# Designing a nanobody against a Penaeus MSS4-like protein

A phenylalanine on a helix, ringed by nanobody side chains, marks this site on the putative guanine nucleotide exchange factor MSS4-like from Penaeus. Every structure and binding outcome here is computed, and none is measured.

Target sequence: MADTNCLVREGQNSCVVKCIHCESRVLSPQSATFLSQSHALPTPTQPKDQPSPNTEDLGEWWVVDDMFTFDNIGFSHTVGSTKYLVCADCERGPVGWHDNTTKKSYVALARVKHT

Starting nanobody: QVKLEESGGGSVQAGGSLRLSCAASGHTSSRYEMGWFRQVPGKEREGVARIYSSDGSTWYADSVRDRFTISQDNAKNTVYLQMNSLKLEDTAIYYCTLKALDDDDIIVLKRVWGQGTQVTVSS

This is the structural model for those sequences.
Amino acid sequence: MADTNCLVREGQNSCVVKCIHCESRVLSPQSATFLSQSHALPTPTQPKDQPSPNTEDLGEWWVVDDMFTFDNIGFSHTVGSTKYLVCADCERGPVGWHDNTTKKSYVALARVKHT
Amino acid sequence: QVKLEESGGGSVQAGGSLRLSCAASGHTSSRYEMGWFRQVPGKEREGVARIYSSDGSTWYADSVRDRFTISQDNAKNTVYLQMNSLKLEDTAIYYCTLKALDDDDIIVLKRVWGQGTQVTVSS
Repeated sequence: MADTNCLVREGQNSCVVKCIHCESRVLSPQSATFLSQSHALPTPTQPKDQPSPNTEDLGEWWVVDDMFTFDNIGFSHTVGSTKYLVCADCERGPVGWHDNTTKKSYVALARVKHT
Repeated sequence: QVKLEESGGGSVQAGGSLRLSCAASGHTSSRYEMGWFRQVPGKEREGVARIYSSDGSTWYADSVRDRFTISQDNAKNTVYLQMNSLKLEDTAIYYCTLKALDDDDIIVLKRVWGQGTQVTVSS
């Protein structure tokens, strides 16, 4: 369980961000900006043969301005103007989303581990 | 496929200098970052210095700023870390790293690690 006050220092992540399943390093300290904003993200488990994914609204994000900032990250197929972020090593996710228009990436605090 | 070979580690007295080298092979991307992390036993690896292929810009951790200098050769396949005014707390295993984006199709971005080289600073 992450306490947001402990995780944010001067608007940035104070801790290493990792995949919760395999502990792959996603972001180094002080590499992303905290954002409080509601945005829907697909749930990790999706029903087969459904025309659209089940989603959940998440409210806290690490904003990454340049994909090159990530230590390890994977990208899904584009859906509209969005790519979804997955763990580079175990491929689980989505852990966030990428806006093809702004080129910004958003990692959900609720979908990652902080150490 | 990507291979990183570090060299230059060793022991030195506080106040001394060492120069680390790392040669990269097996990647063809025009956009990459090379650099160094270090690790003290029981702690997370921490970034030390980075150099970016796009413009040659550099980044340094606050703890090493003005003492360490990262550079690369003209062929851009070898990076160097000049470490001056070494302190006891610089003792660590130093890892060369590479991170590259495929120019055509970016599906996965991974940081590649070298095997590590020990730097020991004594009083």

Numbering runs sequentially along each chain, without an antibody scheme. The phenylalanine is target F68, surrounded by binder R31 and E33 in CDR1, Y52 in CDR2, and K99, L101 and L109 in CDR3. CDR3 also pairs its backbone with target D71, I73 and F75. Each step swaps binder residues in the incumbent, the best design so far, and is judged against it.

## Step 1: R31N+L109F

R31N+L109F is expected to be a much weaker binder. The swaps remove a CDR1 salt bridge to target D66 and enlarge a side chain resting against target F68 and F70. Lost charge or crowding could be responsible, but the variant cannot be placed reliably.

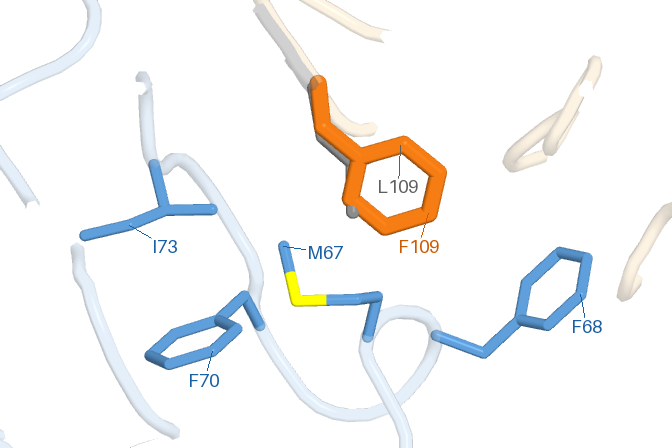
L109F beside target M67, F68, F70 and I73, with the old side chain gray, the new one orange and target residues blue. Each close-up shows one of several predicted models, with close polar atoms joined by dashes; only those that persist from model to model count as bonds in the text.

## Step 2: L101Y+I107K+L109A

L101Y+I107K+L109A brings a predicted loss, with no dependable model of the complex. In the incumbent, both leucines touch target F68, while binder I107 bonds to the backbone of target F75. Alanine may leave a hydrophobic gap, although the other swaps could also contribute.

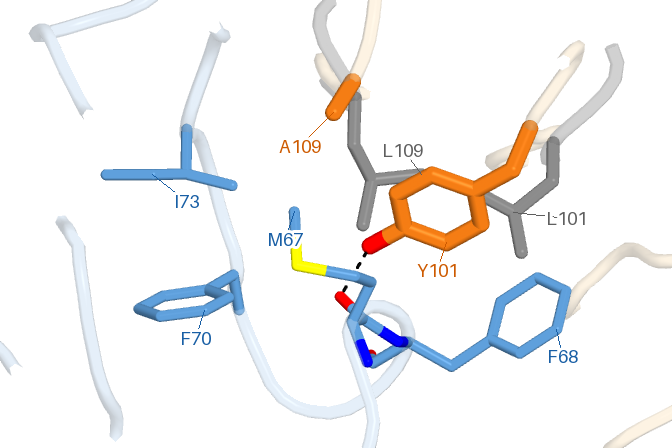
L109A and L101Y near target M67, F68, F70 and I73.

## Step 3: L101F+L109K

With L101F+L109K, predicted affinity decreases sharply, and the binding geometry is uncertain. Phenylalanine keeps binder position 101 hydrophobic, but lysine introduces a charge where leucine meets target F68 and F70. Burying that charge would probably be costly.

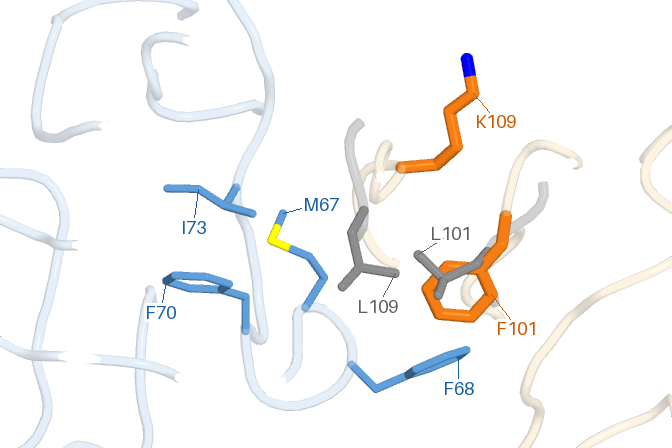
L109K and L101F with target M67, F68, F70 and I73.

## Step 4: R50H+K99W

R50H+K99W is predicted to be harmful and yields no trustworthy arrangement. Binder R50, in CDR2, only grazes target S28, whereas K99 donates hydrogen bonds to the backbone of target F68 and F70. A rigid tryptophan is unlikely to reproduce them.

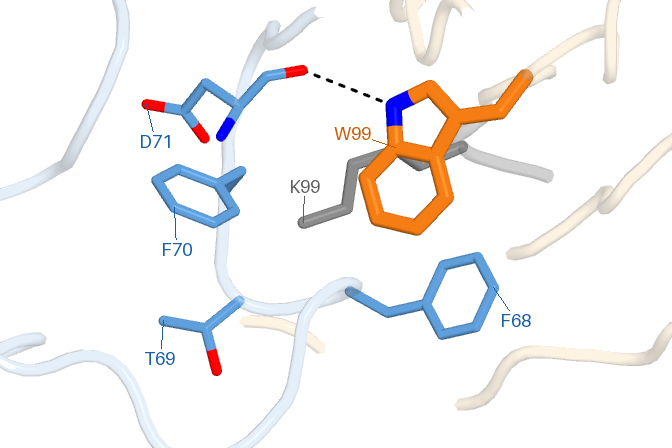
K99W beside target F68, T69, F70 and D71.

## Step 5: L109Y+R111D

For L109Y+R111D, the predicted effect is strongly negative. Binder R111, in CDR3, forms a salt bridge with target D71, which aspartate would tend to repel. Tyrosine also adds bulk beside target F68 and F70. Neither explanation can be checked, because the modelled complex is unreliable.

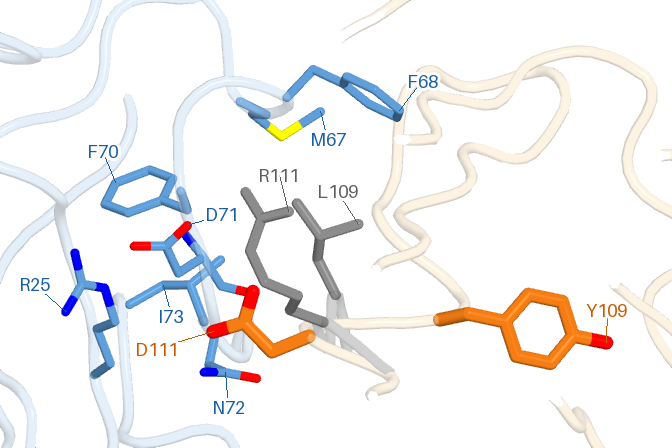
L109Y and R111D laid onto the earlier design's pose, near target residues including F68, F70 and D71.

## Step 6: K110E+R111S

K110E+R111S gives a large predicted loss and no convincing placement. In the incumbent, K110 leans on target A88 and pairs with target D89, while R111 pairs with target D71. This acidic patch plausibly needs the positive charges that the swaps remove.

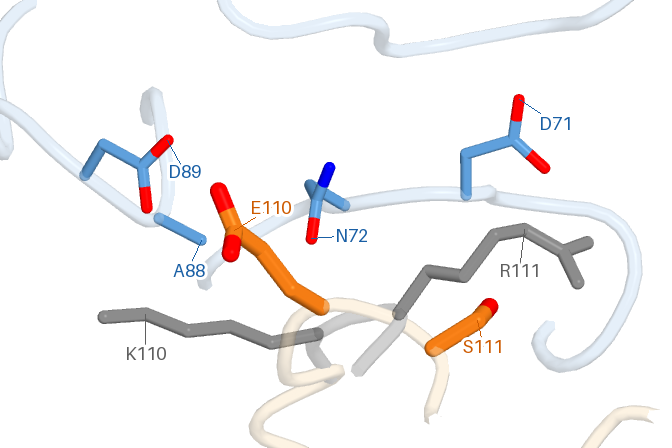
K110E and R111S with target D71, N72, A88 and D89.

## Step 7: Y52N+L101R+L109V

Y52N+L101R+L109V is expected to be a much stronger binder and replaces the starting design as incumbent. Binder N52 gives up the tyrosine's contact with target F68, while R101 still lies against that ring. V109 keeps its contact with target F68 and its backbone bond to target I73, but shifts its side-chain contact from target F70 to I73. Binder I107 loses its backbone bond to target F75.

Valine is compact and favors strands, which may suit pairing with this target strand, but its contribution is not isolated.

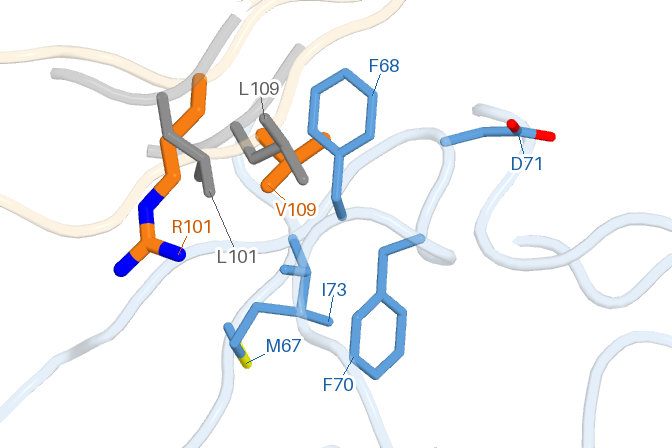
L109V and L101R among target M67, F68, F70, D71 and I73.

## Step 8: Y32R+N52R+K99V

Y32R+N52R+K99V is predicted to be harmless but offers no advantage, so the incumbent stays. Binder position 32, in CDR1, remains marginal. V99 touches target F68 without lysine's hydrogen bonds, and framework E44 and R45 lose their bonds to the target. Meanwhile, binder R52 reaches target F68 and forms a salt bridge with target D66, and binder D105 forms another with target K83. These gains may offset the losses.

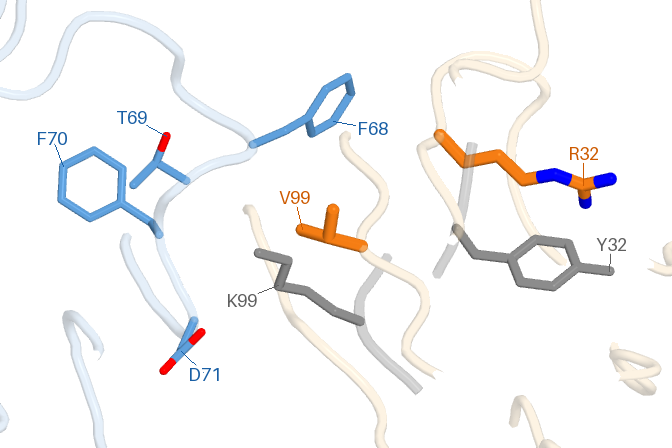
K99V and Y32R near target F68, T69, F70 and D71.

## Step 9: R31P+E33D

R31P+E33D is predicted to be very harmful, leaving the binder's placement unresolved. Both original residues touch target F68, and R31 also pairs with target D66. Proline removes that charge and may distort CDR1, while aspartate may be too short to reach the ring.

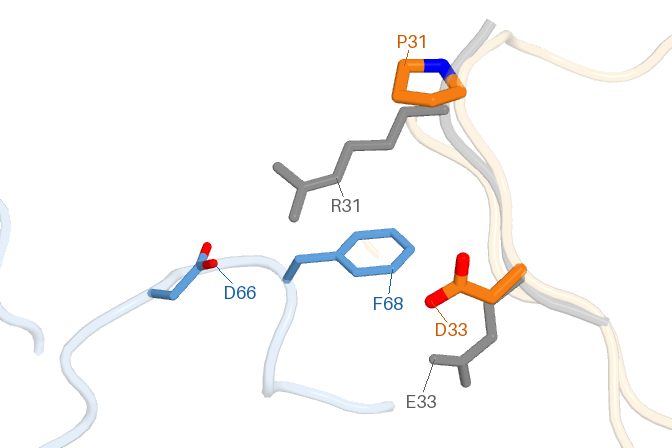
E33D and R31P laid onto the earlier design's pose, beside target D66 and F68.

## Step 10: I106V+V108I

With I106V+V108I, predicted affinity increases, and both CDR3 swaps are carried forward. V106 meets target H77, where isoleucine has no steady partner. I108 trades valine's contact with target G74 for light brushes with target I73, G74 and A88. Between them, binder I107 regains its backbone bond to target F75, suggesting a better-seated strand.

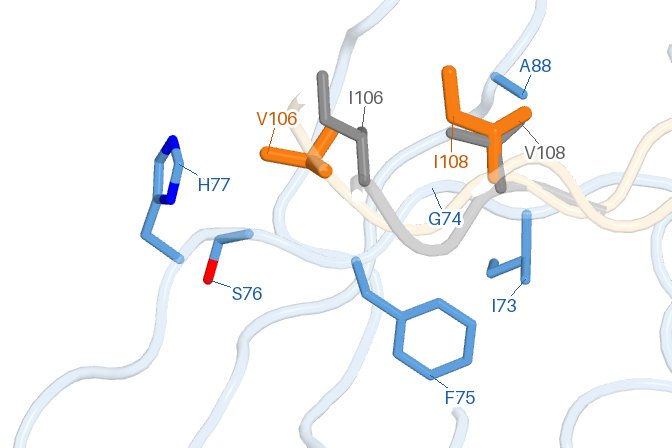
V108I and I106V alongside target I73 through H77 and A88.

## Step 11: K99G+R101I

K99G+R101I produces a large predicted loss. Glycine forfeits lysine's hydrogen bonds to the backbone of target F68, T69 and F70. Binder I101 touches target M67 as well as F68, but the salt bridges from binder R31 to target D66 and from binder E44 to target K18 disappear. The extra hydrophobic contact apparently cannot compensate.

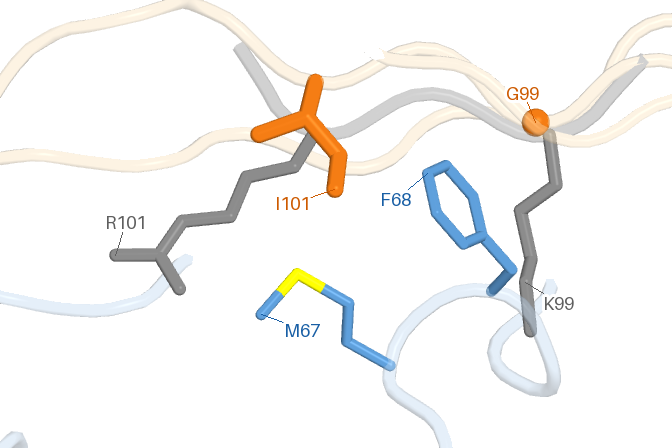
K99G and R101I near target M67 and F68, with the old binder laid onto the new pose.

## Step 12: D105S+V109D

The predicted effect of D105S+V109D is strongly negative, and no credible complex emerges. Binder D105 only skims target H77, whereas V109 nestles among target F68, F70 and I73. Putting a carboxylate in that nonpolar setting is the likelier cause.

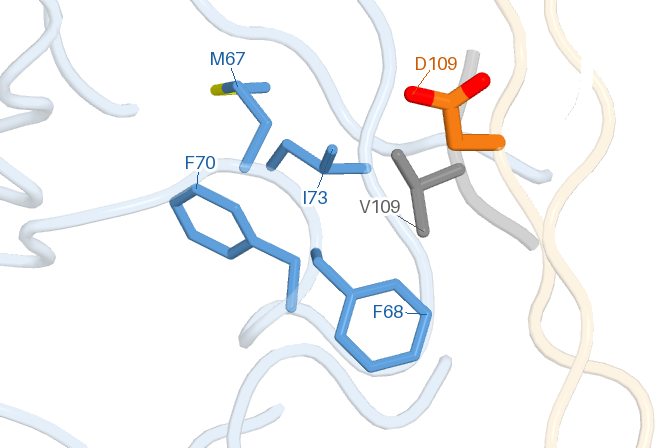
V109D with target M67, F68, F70 and I73.

## Step 13: E33Y+R111Y

E33Y+R111Y is expected to be a far weaker binder. One tyrosine adds bulk next to target F68, and the other cannot replace arginine's salt bridge to target D71. Either could matter, and the model is too uncertain to show their new contacts.

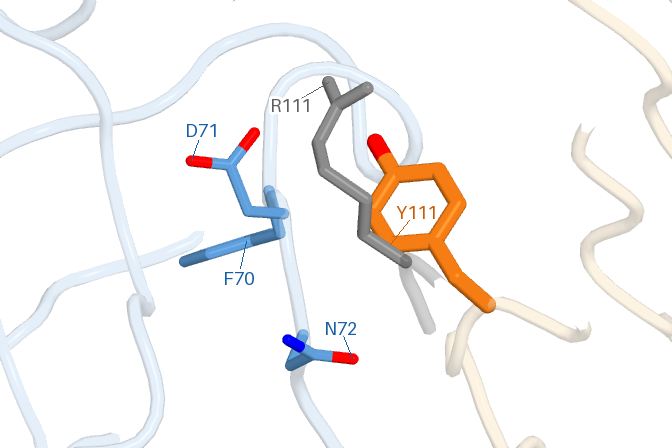
R111Y beside target F70, D71 and N72.

## Step 14: S53A+D104G

S53A+D104G is predicted to be helpful and becomes the incumbent. Neither position, in CDR2 and CDR3 respectively, steadily touches the target before or after, so direct contacts do not explain the gain. Binder V106 does add a contact with target S76, perhaps because glycine lets the loop relax.

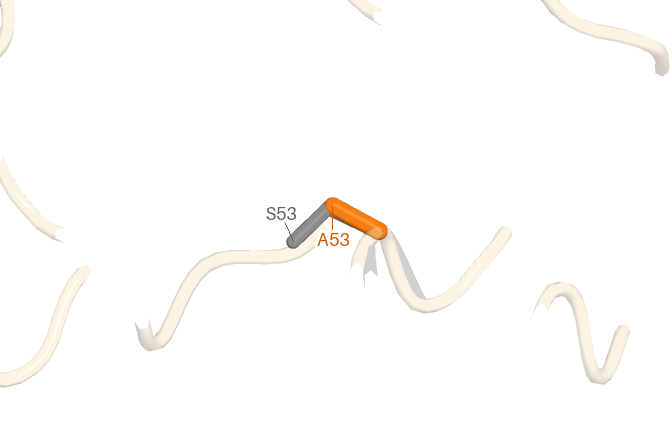
S53A, with no target residue close enough to be drawn.

## Step 15: K99W+V109I

After K99W+V109I, predicted affinity decreases steeply. Tryptophan touches target F68 but loses the hydrogen bonds to the target backbone. I109 retains its hold on target I73 and also reaches target M67. Binder D105 gains contacts with target H77 and T78, while framework E44 lets go of target V16, K18 and T115. The added bulk may shift the binder on the site.

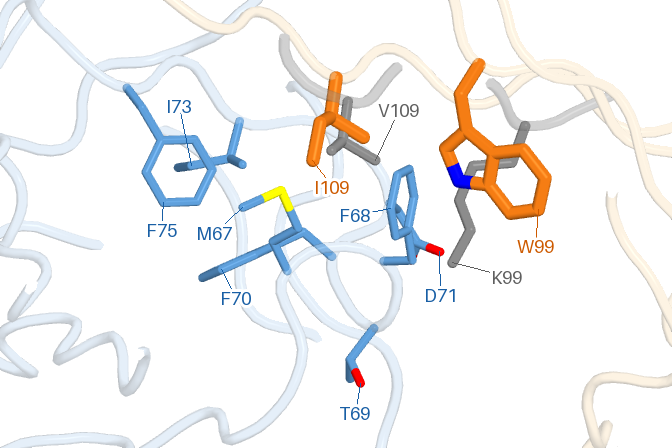
V109I and K99W among target residues including M67, F68, F70 and I73.

## Step 16: Y32H+I108P

Y32H+I108P is predicted to be strongly harmful. Binder H32 loses a faint contact with target F68, and P108 brushes the same residues as isoleucine. Elsewhere, binder I107 loses its backbone bond to target F75, V106 leaves target S76, and K99 no longer bonds to target T69. Proline's constrained backbone plausibly disrupts the strand pairing.

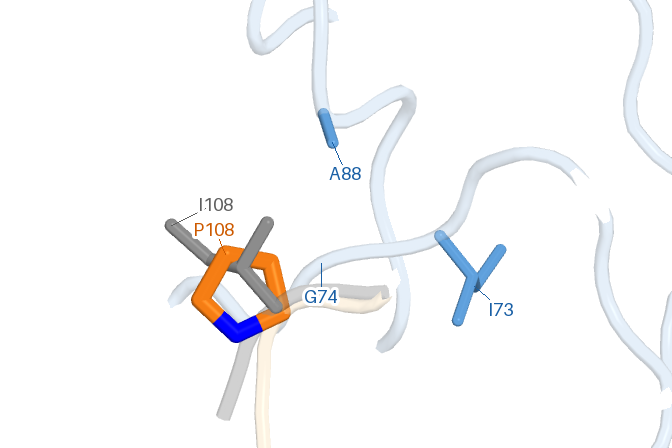
I108P near target I73, G74 and A88.

## Step 17: Y32G+R111V

Y32G+R111V results in a large predicted loss. V111 keeps the backbone bond and close contact with target D71 but lacks the salt bridge, suggesting that charge matters here. G32 still grazes target F68, yet may loosen CDR1. Binder E33 also separates from target F68, and binder E44 from target V16 and T115.

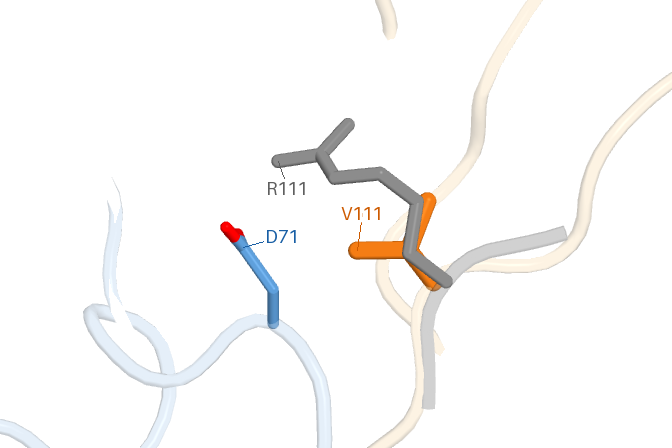
R111V beside target D71.

## Y52N+S53A+L101R+D104G+I106V+V108I+L109V

The best design combines the swaps from steps 7, 10 and 14. It is expected to be a much stronger binder than the start, and its interface is modelled with confidence.

Final sequence: QVKLEESGGGSVQAGGSLRLSCAASGHTSSRYEMGWFRQVPGKEREGVARINASDGSTWYADSVRDRFTISQDNAKNTVYLQMNSLKLEDTAIYYCTLKARDDGDVIIVKRVWGQGTQVTVSS

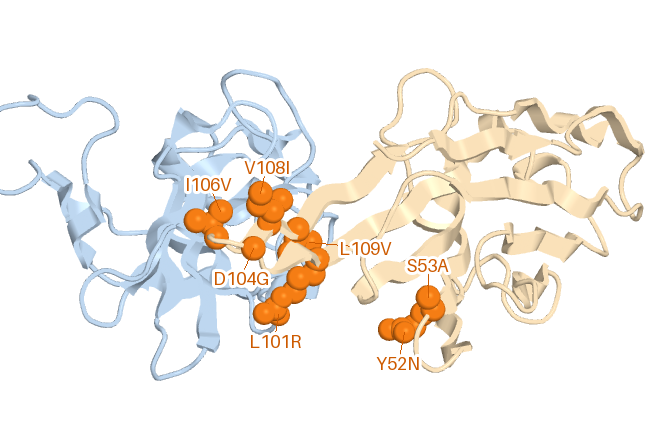
The whole final complex, with the target pale blue, the binder pale orange and side chains that differ from the start as orange spheres.

## What the target wants

The predictions favor a CDR3 strand whose residues 107, 109 and 111 pair with the backbone of target F75, I73 and D71. Compact, hydrophobic valine appears to suit position 109, alongside aliphatic residues at 106 to 108. Positive side chains at 110 and 111 complement target D89 and D71.

Around target F68, the favored binder residues are E33, R101 and K99, whose amine bonds to the target backbone. Lysine is replaced without predicted loss only in a variant that gains salt bridges elsewhere. Framework E44 and R45 add polar anchors at target K18, T115 and R25.

The predictions argue against aromatic or charged residues at binder position 109, losing arginine at 111, glycine or tryptophan at 99, and proline at 31 or 108. Because every step combines swaps, these preferences remain inferences from groups of changes.